Q: What chemical problem does this site on the archaeal plasmid stabilization system protein pose?

A: Greasy side chains lie among acidic and basic ones, so an antibody must cover the former without stranding the charges. Every structure and binding effect here is a computer prediction, not a measurement.

Q: The target is: MGRYSVLISKKADKFLSSKIDKKIKRKILDEILDLEDFPFLALSHDMAKIKGRDNYYRFRIGSVRIIFRIEKSDRKIFIEKIDLRGSAYK

The starting antibody Fv is: VH: QVQLQQSGPDVVRPGVSVKISCKGSGYIFTDEGMHWVKQSHAKSLEWIGVILPSNGHTKYNQKFKGKAAITVDKSSSTAYLELARLTSEDSAIYYCASVNKDDRRLYWGQGTSVTVSS VL: DIVLTQSPATLSVTPGDSVSLSCRASQTIEDNAHWYQQKSHESPRLLIKYVNQKLSGIPSRFSGSGSGTDFTLSINSVETEDFGMYFCQQIDGDGATFGAGTKLELK

Co-folded model of the target and the binder:
């Protein structure tokens, strides 16, 4: 029913399958679902276009960064990367 | 069950500020962006800005930068719109609005009338 | 900035009439056009998002069409409860813009 189908890359899926806090994972999934109605539901988020890369966006949920790409012609959003800056993940 | 309850009407003199409140209930306040919208006497609607209560991130219509400040108090589930250095052009009805993630519906407060009177 | 121009400013009709309300954008907004209804003494109500996606509970007499710069809200067989203001809106990553509205009133 949303404007876009949201697809998760292998890299992003690997992050979501890692040992991250269940509450944080739920929040990430909820915010990804909001992208189905981009930009209607996403306007409140800490979001920016990525400089030099048309149709790529970054948004943040606390220390989590999400990179996504919009393919308007196909009505698809690809979640390209999810990472957690400043975590012990290193 | 989602309700956005706004503070009552204000009549103020030019040059002062006013602070309007919007209390959310029936949902998880920190999950949703809270928007503010101005409706002038000509009935036109203008989006003022939005805040995400969980981290305080804000975004403003350029027209309202320097005029409006949006804040939240998470402990009382209340968002605020402060309007500075009021003039007669600020006389309007101000609405808060939020989308509930559970049902994807847009909910509005009842509106707060601000009248700037000399 | 994107400007949305609604016409006409006022439509005076008799219940049962069919009407079309126009919204024109100053530049292409693709399908980022949304429609709101505001009845007298009420808050705005979202009717349609993304040109033609009606929200749950919106009567079948309402429909939306258009693309690019030209968008239309159609009401087939106006009911007395439909009188009020109608606004179009566009949303992008930087904010939202409303048209000035069309007043639908009893003739």
């Amino acid at each position: 029913m949303g404007r876009y189908s949201v697809l998760i890359s292998k890299k992003a899926d690997k992050f979501l399958s890692s040992k991250i806090d269940k509450k944080i994972k739920r929040k990430i999934l909820d915010e990804i679902l909001d992208l189905e109605d981009f930009p209607f539901l996403a306007l409140s988020h800490d979001m920016a276009k990525i400089k030099g890369r048309d149709n790529y966006y970054r948004f943040r949920i606390g220390s989590v960064r999400i990179i996504f790409r919009i393919e308007k012609s196909d009505r698809k959003i690809f979640i390209e990367k999810i990472d957690l800056r400043g975590s012990a993940y290193k | 069950q989602v309700q956005l309850q706004q503070s009552g009407p204000d009549v103020v003199r030019p040059g002062v500020s006013v602070k309007i409140s919007c209390k959310g209930s029936g949902y998880i306040f920190t999950d949703e962006g809270m928007h503010w919208v101005k409706q002038s006497h000509a009935k036109s609607l203008e989006w003022i800005g939005v805040i995400l209560p969980s981290n305080g991130h804000t975004k403003y219509n350029q027209k309202f930068k320097g005029k409006a400040a949006i804040t939240v108090d998470k402990s009382s589930s209340t968002a605020y719109l402060e309007l500075a250095r009021l003039t007669s052009e600020d006389s309007a009805i101000y609405y808060c609005a939020s989308v509930n993630k559970d049902d994807r519906r847009l909910y509005w407060g009842q509106g707060t009338s601000v009248t700037v009177s000399s | 900035d994107i400007v949305l121009t609604q016409s006409p400013a006022t439509l005076s009709v008799t219940p049962g009439d069919s009407v079309s309300l126009s919204c024109r954008a100053s530049q292409t907004i693709e399908d980022n056009a949304h429609w709101y209804q505001q009845k007298s003494h009420e808050s705005p109500r979202l009717l349609i998002k993304y040109v033609n996606q009606k929200l749950s509970g919106i009567p079948s007499r309402f429909s939306g069409s258009g693309s690019g710069t030209d968008f239309t809200l159609s009401i087939n067989s106006v009911e007395t409860e439909d009188f009020g203001m109608y606004f179009c809106q566009q949303i992008d990553g930087d904010g939202a813009t409303f048209g000035a509205g069309t007043k639908l009133e009893l003739k």

How does it sit?

A: HC and LC mark its heavy and light chains, each numbered sequentially; unlabelled residues are the target's. HC His35 and HC Trp47 cover Leu43, while LC His34, LC Tyr50 and LC Ile91 surround Phe40. Salt bridges lie around this patch.

Q: What does asparagine in place of HC Leu52, in CDR-H2, do?

A: It is predicted to boost binding, and becomes the running best. Leucine only grazes Ser44, whereas asparagine settles against it, perhaps suiting that polar spot better. HC Lys59 gains a hydrogen bond to the Leu43 backbone. Elsewhere, HC Lys101 loses its salt bridge to Glu31, and HC Arg104 trades Asp34 for Glu36.

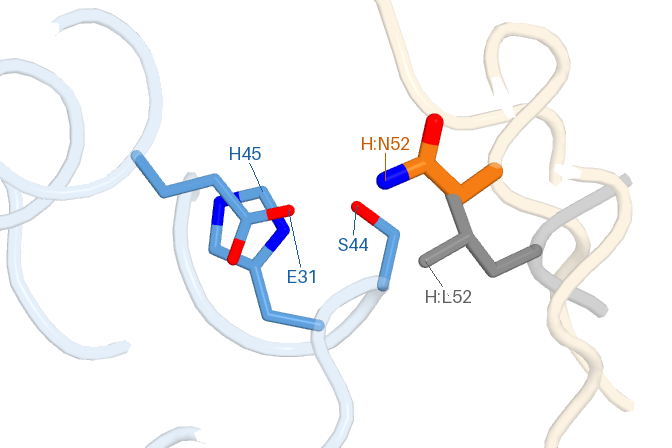
Asparagine in place of HC Leu52 near Glu31, Ser44 and His45, with the old side chain gray, the new orange and target residues blue. Each close-up shows one of several predicted models, with close polar atoms joined by dashes; the text follows the consensus of the predictions, so the two can differ.

Q: And valine in place of LC Gly93, in CDR-L3?

A: This is predicted to boost binding further, so it stays. Glycine hardly reaches Leu43 and Met47, but valine rests against Phe38, Met47 and Tyr57, probably filling a hydrophobic gap.

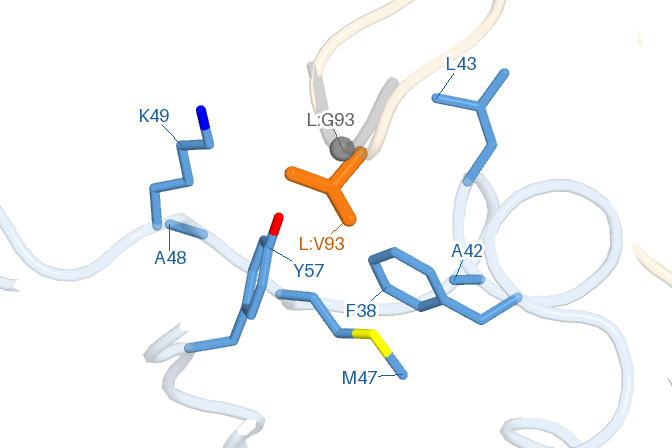
Valine in place of LC Gly93, with Phe38, Leu43, Met47 and Tyr57.

Q: What about isoleucine in place of HC Val99, arginine in place of HC Lys101, valine in place of HC Leu106 and leucine in place of LC Ala33?

A: Together they are predicted to boost binding, and all carry forward. In CDR-H3, the arginine keeps lysine's salt bridge to Asp34 and adds a hydrogen bond to the Asp30 backbone. HC Ile99 still covers Phe40 and Leu41, and HC Val106 newly meets Phe40. LC Leu33 makes no lasting target contact. No single mutation can claim the credit.

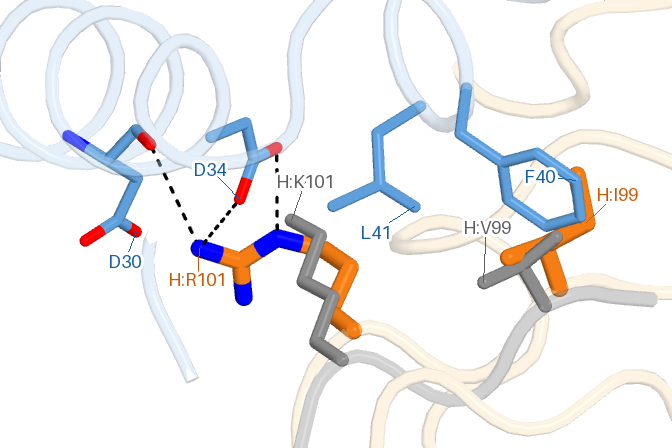
Arginine in place of HC Lys101 and isoleucine in place of HC Val99, with Asp30, Asp34, Phe40 and Leu41.

Q: Suppose we put asparagine in place of HC Gly33, tyrosine in place of HC His57, methionine in place of HC Ile99 and leucine in place of LC Asp94?

A: That variant is predicted to diminish binding greatly and is dropped. Yet the asparagine gains a hydrogen bond to Ser44, the tyrosine lies more fully against Asp46, the methionine keeps Phe40 and Leu41, and the leucine skims Leu43 as before. The contacts do not explain the loss.

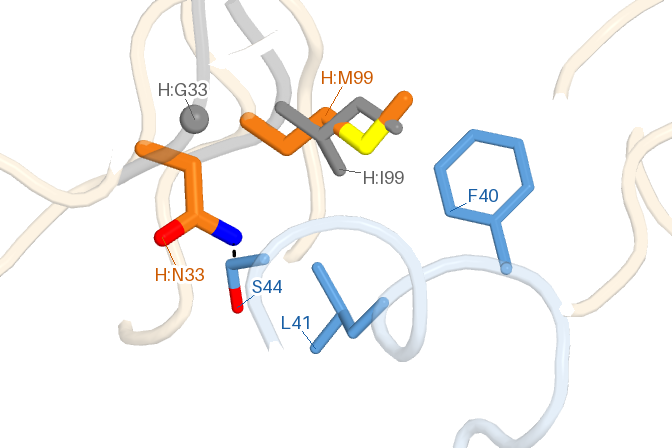
Methionine in place of HC Ile99 and asparagine in place of HC Gly33, with Phe40, Leu41 and Ser44.

Q: How does serine in place of LC Asp92 fare?

A: Predicted binding is essentially unchanged, and the running best stands. Either side chain just brushes Pro39 and Leu43, so this CDR-L3 charge seems to matter little here.

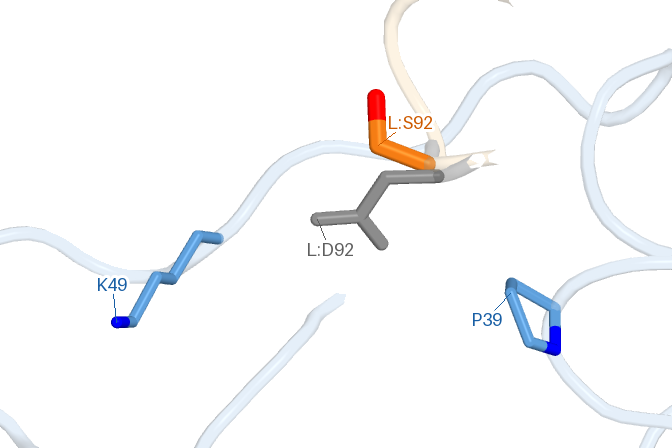
Serine in place of LC Asp92, with Pro39 and target Lys49.

Q: Take tyrosine in place of HC Arg101, serine in place of HC Arg104, serine in place of LC Asp31 and arginine in place of LC Tyr50. What happens?

A: The set is predicted to diminish binding sharply and is discarded. The antibody adopts a different pose, with the new tyrosine against Phe38, Ala42 and Tyr57 and the new arginine paired with Asp46. Gone are the salt bridges to Asp34, Asp37, Arg3 and Arg75, and LC Tyr50's hydrogen bonds to the backbone of Asp37, Phe38 and Phe40. These anchors may jointly set the orientation.

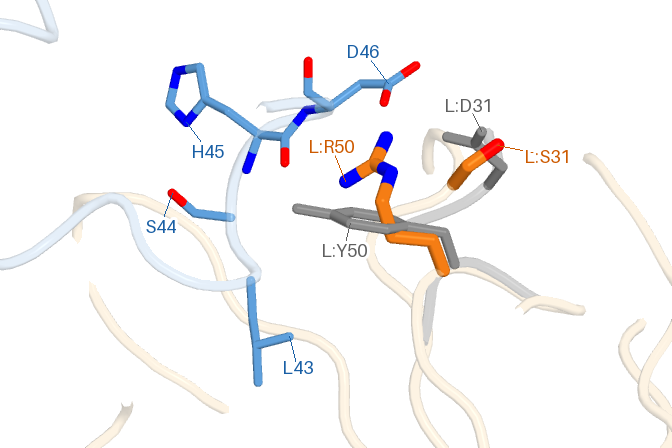
Arginine in place of LC Tyr50 and serine in place of LC Asp31, with Leu43, Ser44, His45 and Asp46, the running best overlaid on the variant's pose.

Q: What of threonine in place of HC Arg101, alone?

A: This one mutation is predicted to diminish binding greatly, so arginine stays. No reliable pose emerges, leaving the new contacts unknown. Short, neutral threonine presumably cannot replace arginine's hold on Asp34 and the Asp30 backbone.

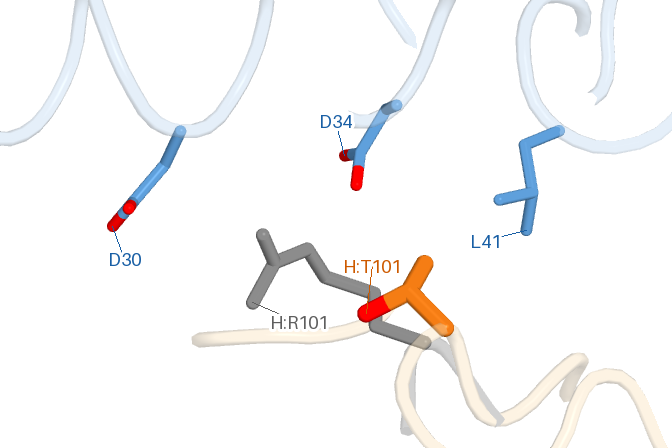
Threonine in place of HC Arg101, overlaid on the running best's pose, with Asp30, Asp34 and Leu41.

Q: How about valine in place of HC Ile99, glutamine in place of LC Asp31, histidine in place of LC Lys49 and glutamate in place of LC Tyr50?

A: They are predicted to diminish binding steeply, and none is kept. Valine retains Phe40 and Leu41, but glutamine loses the salt bridges to Arg3 and Arg75, and histidine lets go of Asp37 and Phe40. Glutamate pairs with Arg75 while giving up tyrosine's hydrogen bonds. HC Arg104 also ends up near Arg3, where like charges may repel.

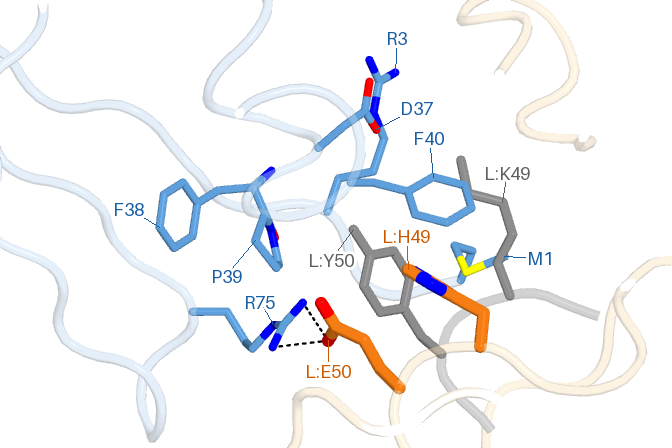
Glutamate in place of LC Tyr50 and histidine in place of LC Lys49, with Arg3, Asp37, Phe40 and Arg75.

Q: And leucine in place of HC Val50, proline in place of HC Lys59, histidine in place of HC Arg101 and aspartate in place of LC Tyr50?

A: This combination is predicted to diminish binding heavily and is set aside. Leucine sits more loosely on Leu43 and Ser44. Proline cannot supply lysine's hydrogen bonds to the backbone of Leu43, His45 and Met47. Histidine meets Leu41 instead of Asp34, and aspartate puts a negative charge beside Asp37. Any of these could contribute.

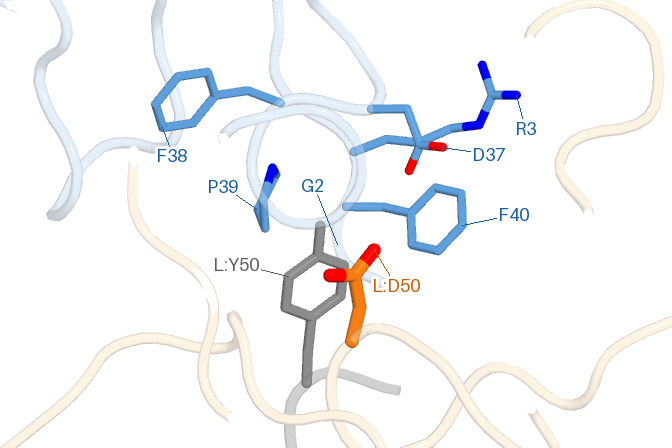
Aspartate in place of LC Tyr50, with Arg3, Asp37, Phe38, Pro39 and Phe40.

Q: What does serine in place of LC Lys49, a framework residue, do?

A: By itself it is predicted to diminish binding greatly, so lysine remains. Lysine seems to do double duty, pairing its charge with Asp37 and laying its hydrocarbon stem against Phe40. Serine reaches neither, and HC Arg104 also slips off Leu41.

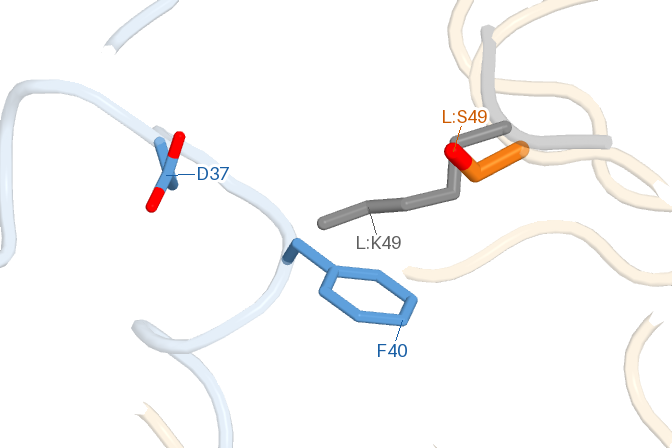
Serine in place of LC Lys49, with Asp37 and Phe40.

Q: Consider phenylalanine in place of HC Lys59, glutamate in place of LC Asp31, aspartate in place of LC Tyr50 and serine in place of LC Gly95. What follows?

A: The variant is predicted to diminish binding and is not adopted. Glutamate preserves the bridges to Arg3 and Arg75, and serine, like glycine, only skims Leu43. However, phenylalanine forfeits lysine's backbone hydrogen bonds, aspartate again sits near Asp37, and HC Val106 and LC Leu46 leave Phe40. These changes plausibly outweigh HC Arg101's new bridge to Glu31.

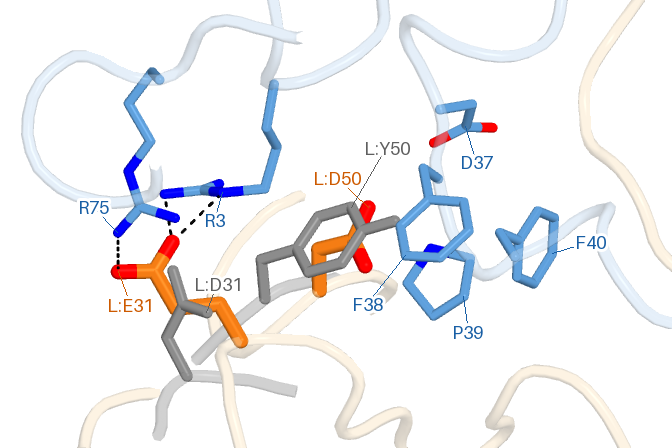
Aspartate in place of LC Tyr50 and glutamate in place of LC Asp31, with Arg3, Asp37, Phe40 and Arg75.

Q: What about tyrosine in place of HC Gly33, in CDR-H1?

A: It is predicted to diminish binding, so glycine stays. Where glycine scarcely meets Ser44, tyrosine lies against Ser44 and His45 and hydrogen-bonds to Glu31. But HC Val50 loses Leu43, and HC Lys59 loses the Met47 backbone. Added bulk may disturb the neighbours, which would also fit the earlier variant with asparagine here.

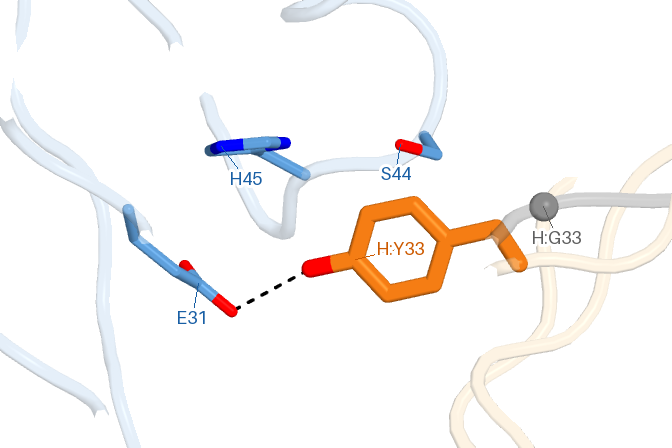
Tyrosine in place of HC Gly33, with Glu31, Ser44 and His45.

Q: And asparagine in place of HC Arg101, leucine in place of LC Asp31, aspartate in place of LC Ile91 and tyrosine in place of LC Val93?

A: These are predicted to diminish binding severely and are rejected. The complex has no dependable pose, so only the old contacts offer clues. Charged partners for Asp34, Arg3 and Arg75 disappear, an acid replaces the isoleucine covering Phe40 and Leu43, and a large ring replaces the valine beside Phe38 and Tyr57.

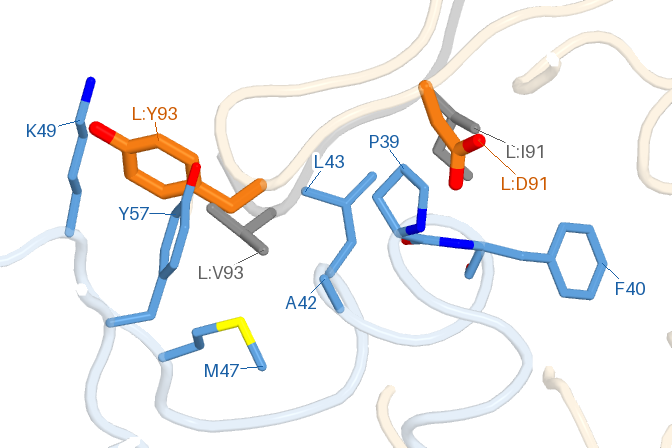
Tyrosine in place of LC Val93 and aspartate in place of LC Ile91, with Phe40, Leu43, Met47 and Tyr57.

Q: What comes of serine in place of HC Asn55, asparagine in place of HC His57, alanine in place of LC Val51 and serine in place of LC Gln53?

A: The group is predicted to boost binding and becomes the running best. Previously HC Asn55 made no lasting contact and HC His57 only brushed Asp46. Now HC Ser55, HC Asn57 and the existing HC Asn52 all hydrogen-bond to Asp46. The LC positions stay off the target, so this CDR-H2 network is the likeliest cause, though no variant isolates it.

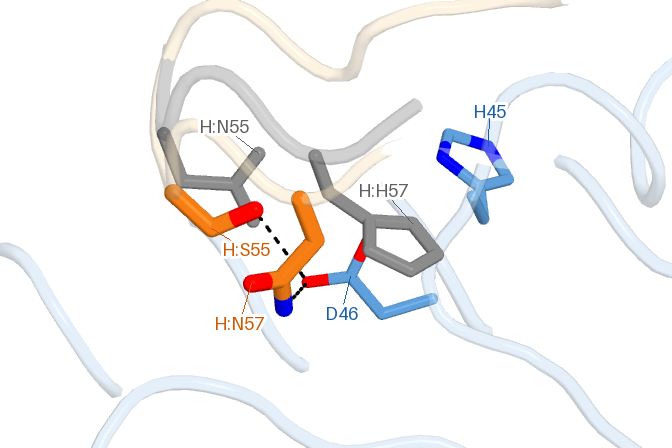
Asparagine in place of HC His57 and serine in place of HC Asn55, with His45 and Asp46.

Q: And aspartate in place of HC Ser54?

A: Binding is predicted to stay about level, and serine is retained. Both residues merely graze Lys27, with no salt bridge forming. Elsewhere, LC Asn32 gains a hydrogen bond to Arg3, while LC Asp92 and LC Val93 lose target Lys49.

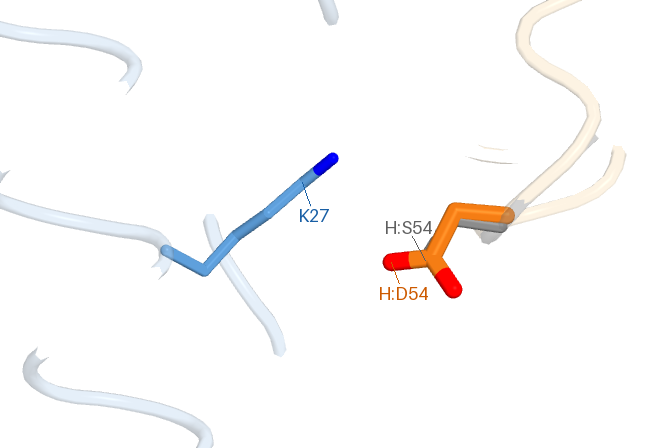
Aspartate in place of HC Ser54, with Lys27.

Q: Which design is best overall?

A: The variant that adds HC Ser55, HC Asn57, LC Ala51 and LC Ser53 to the earlier retained mutations. It is predicted to boost binding greatly over the start, with a confidently modelled interface.

Its sequence is: VH: QVQLQQSGPDVVRPGVSVKISCKGSGYIFTDEGMHWVKQSHAKSLEWIGVINPSSGNTKYNQKFKGKAAITVDKSSSTAYLELARLTSEDSAIYYCASINRDDRRVYWGQGTSVTVSS VL: DIVLTQSPATLSVTPGDSVSLSCRASQTIEDNLHWYQQKSHESPRLLIKYANSKLSGIPSRFSGSGSGTDFTLSINSVETEDFGMYFCQQIDVDGATFGAGTKLELK

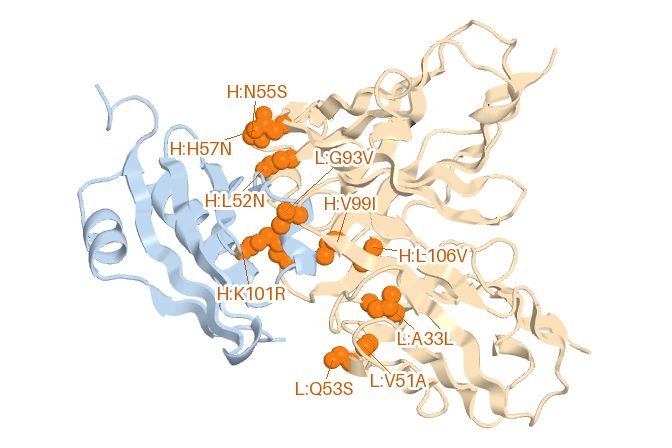
The whole final complex, target pale blue and binder pale orange, with side chains that differ from the start as orange spheres.

Q: What does this target want from a binder?

A: The predictions favor hydrophobic cover for Phe40, Leu41 and Leu43, from residues such as HC Ile99, HC Trp47 and LC Ile91, with compact LC Val93 beside Phe38 and Tyr57. They favor long, positive side chains at HC Arg101 and LC Lys49, facing Asp34 and Asp37; a short, neutral replacement at either is costly by itself. Small polar donors at HC Asn52, HC Ser55 and HC Asn57 suit Asp46.

They also favor keeping LC Asp31 acidic for Arg3 and Arg75, and keeping LC Tyr50 and HC Lys59 bonded to the target's backbone, though these change only in combinations. They argue against bulk at HC Gly33, acids beside Asp37, and new contacts that cost established ones.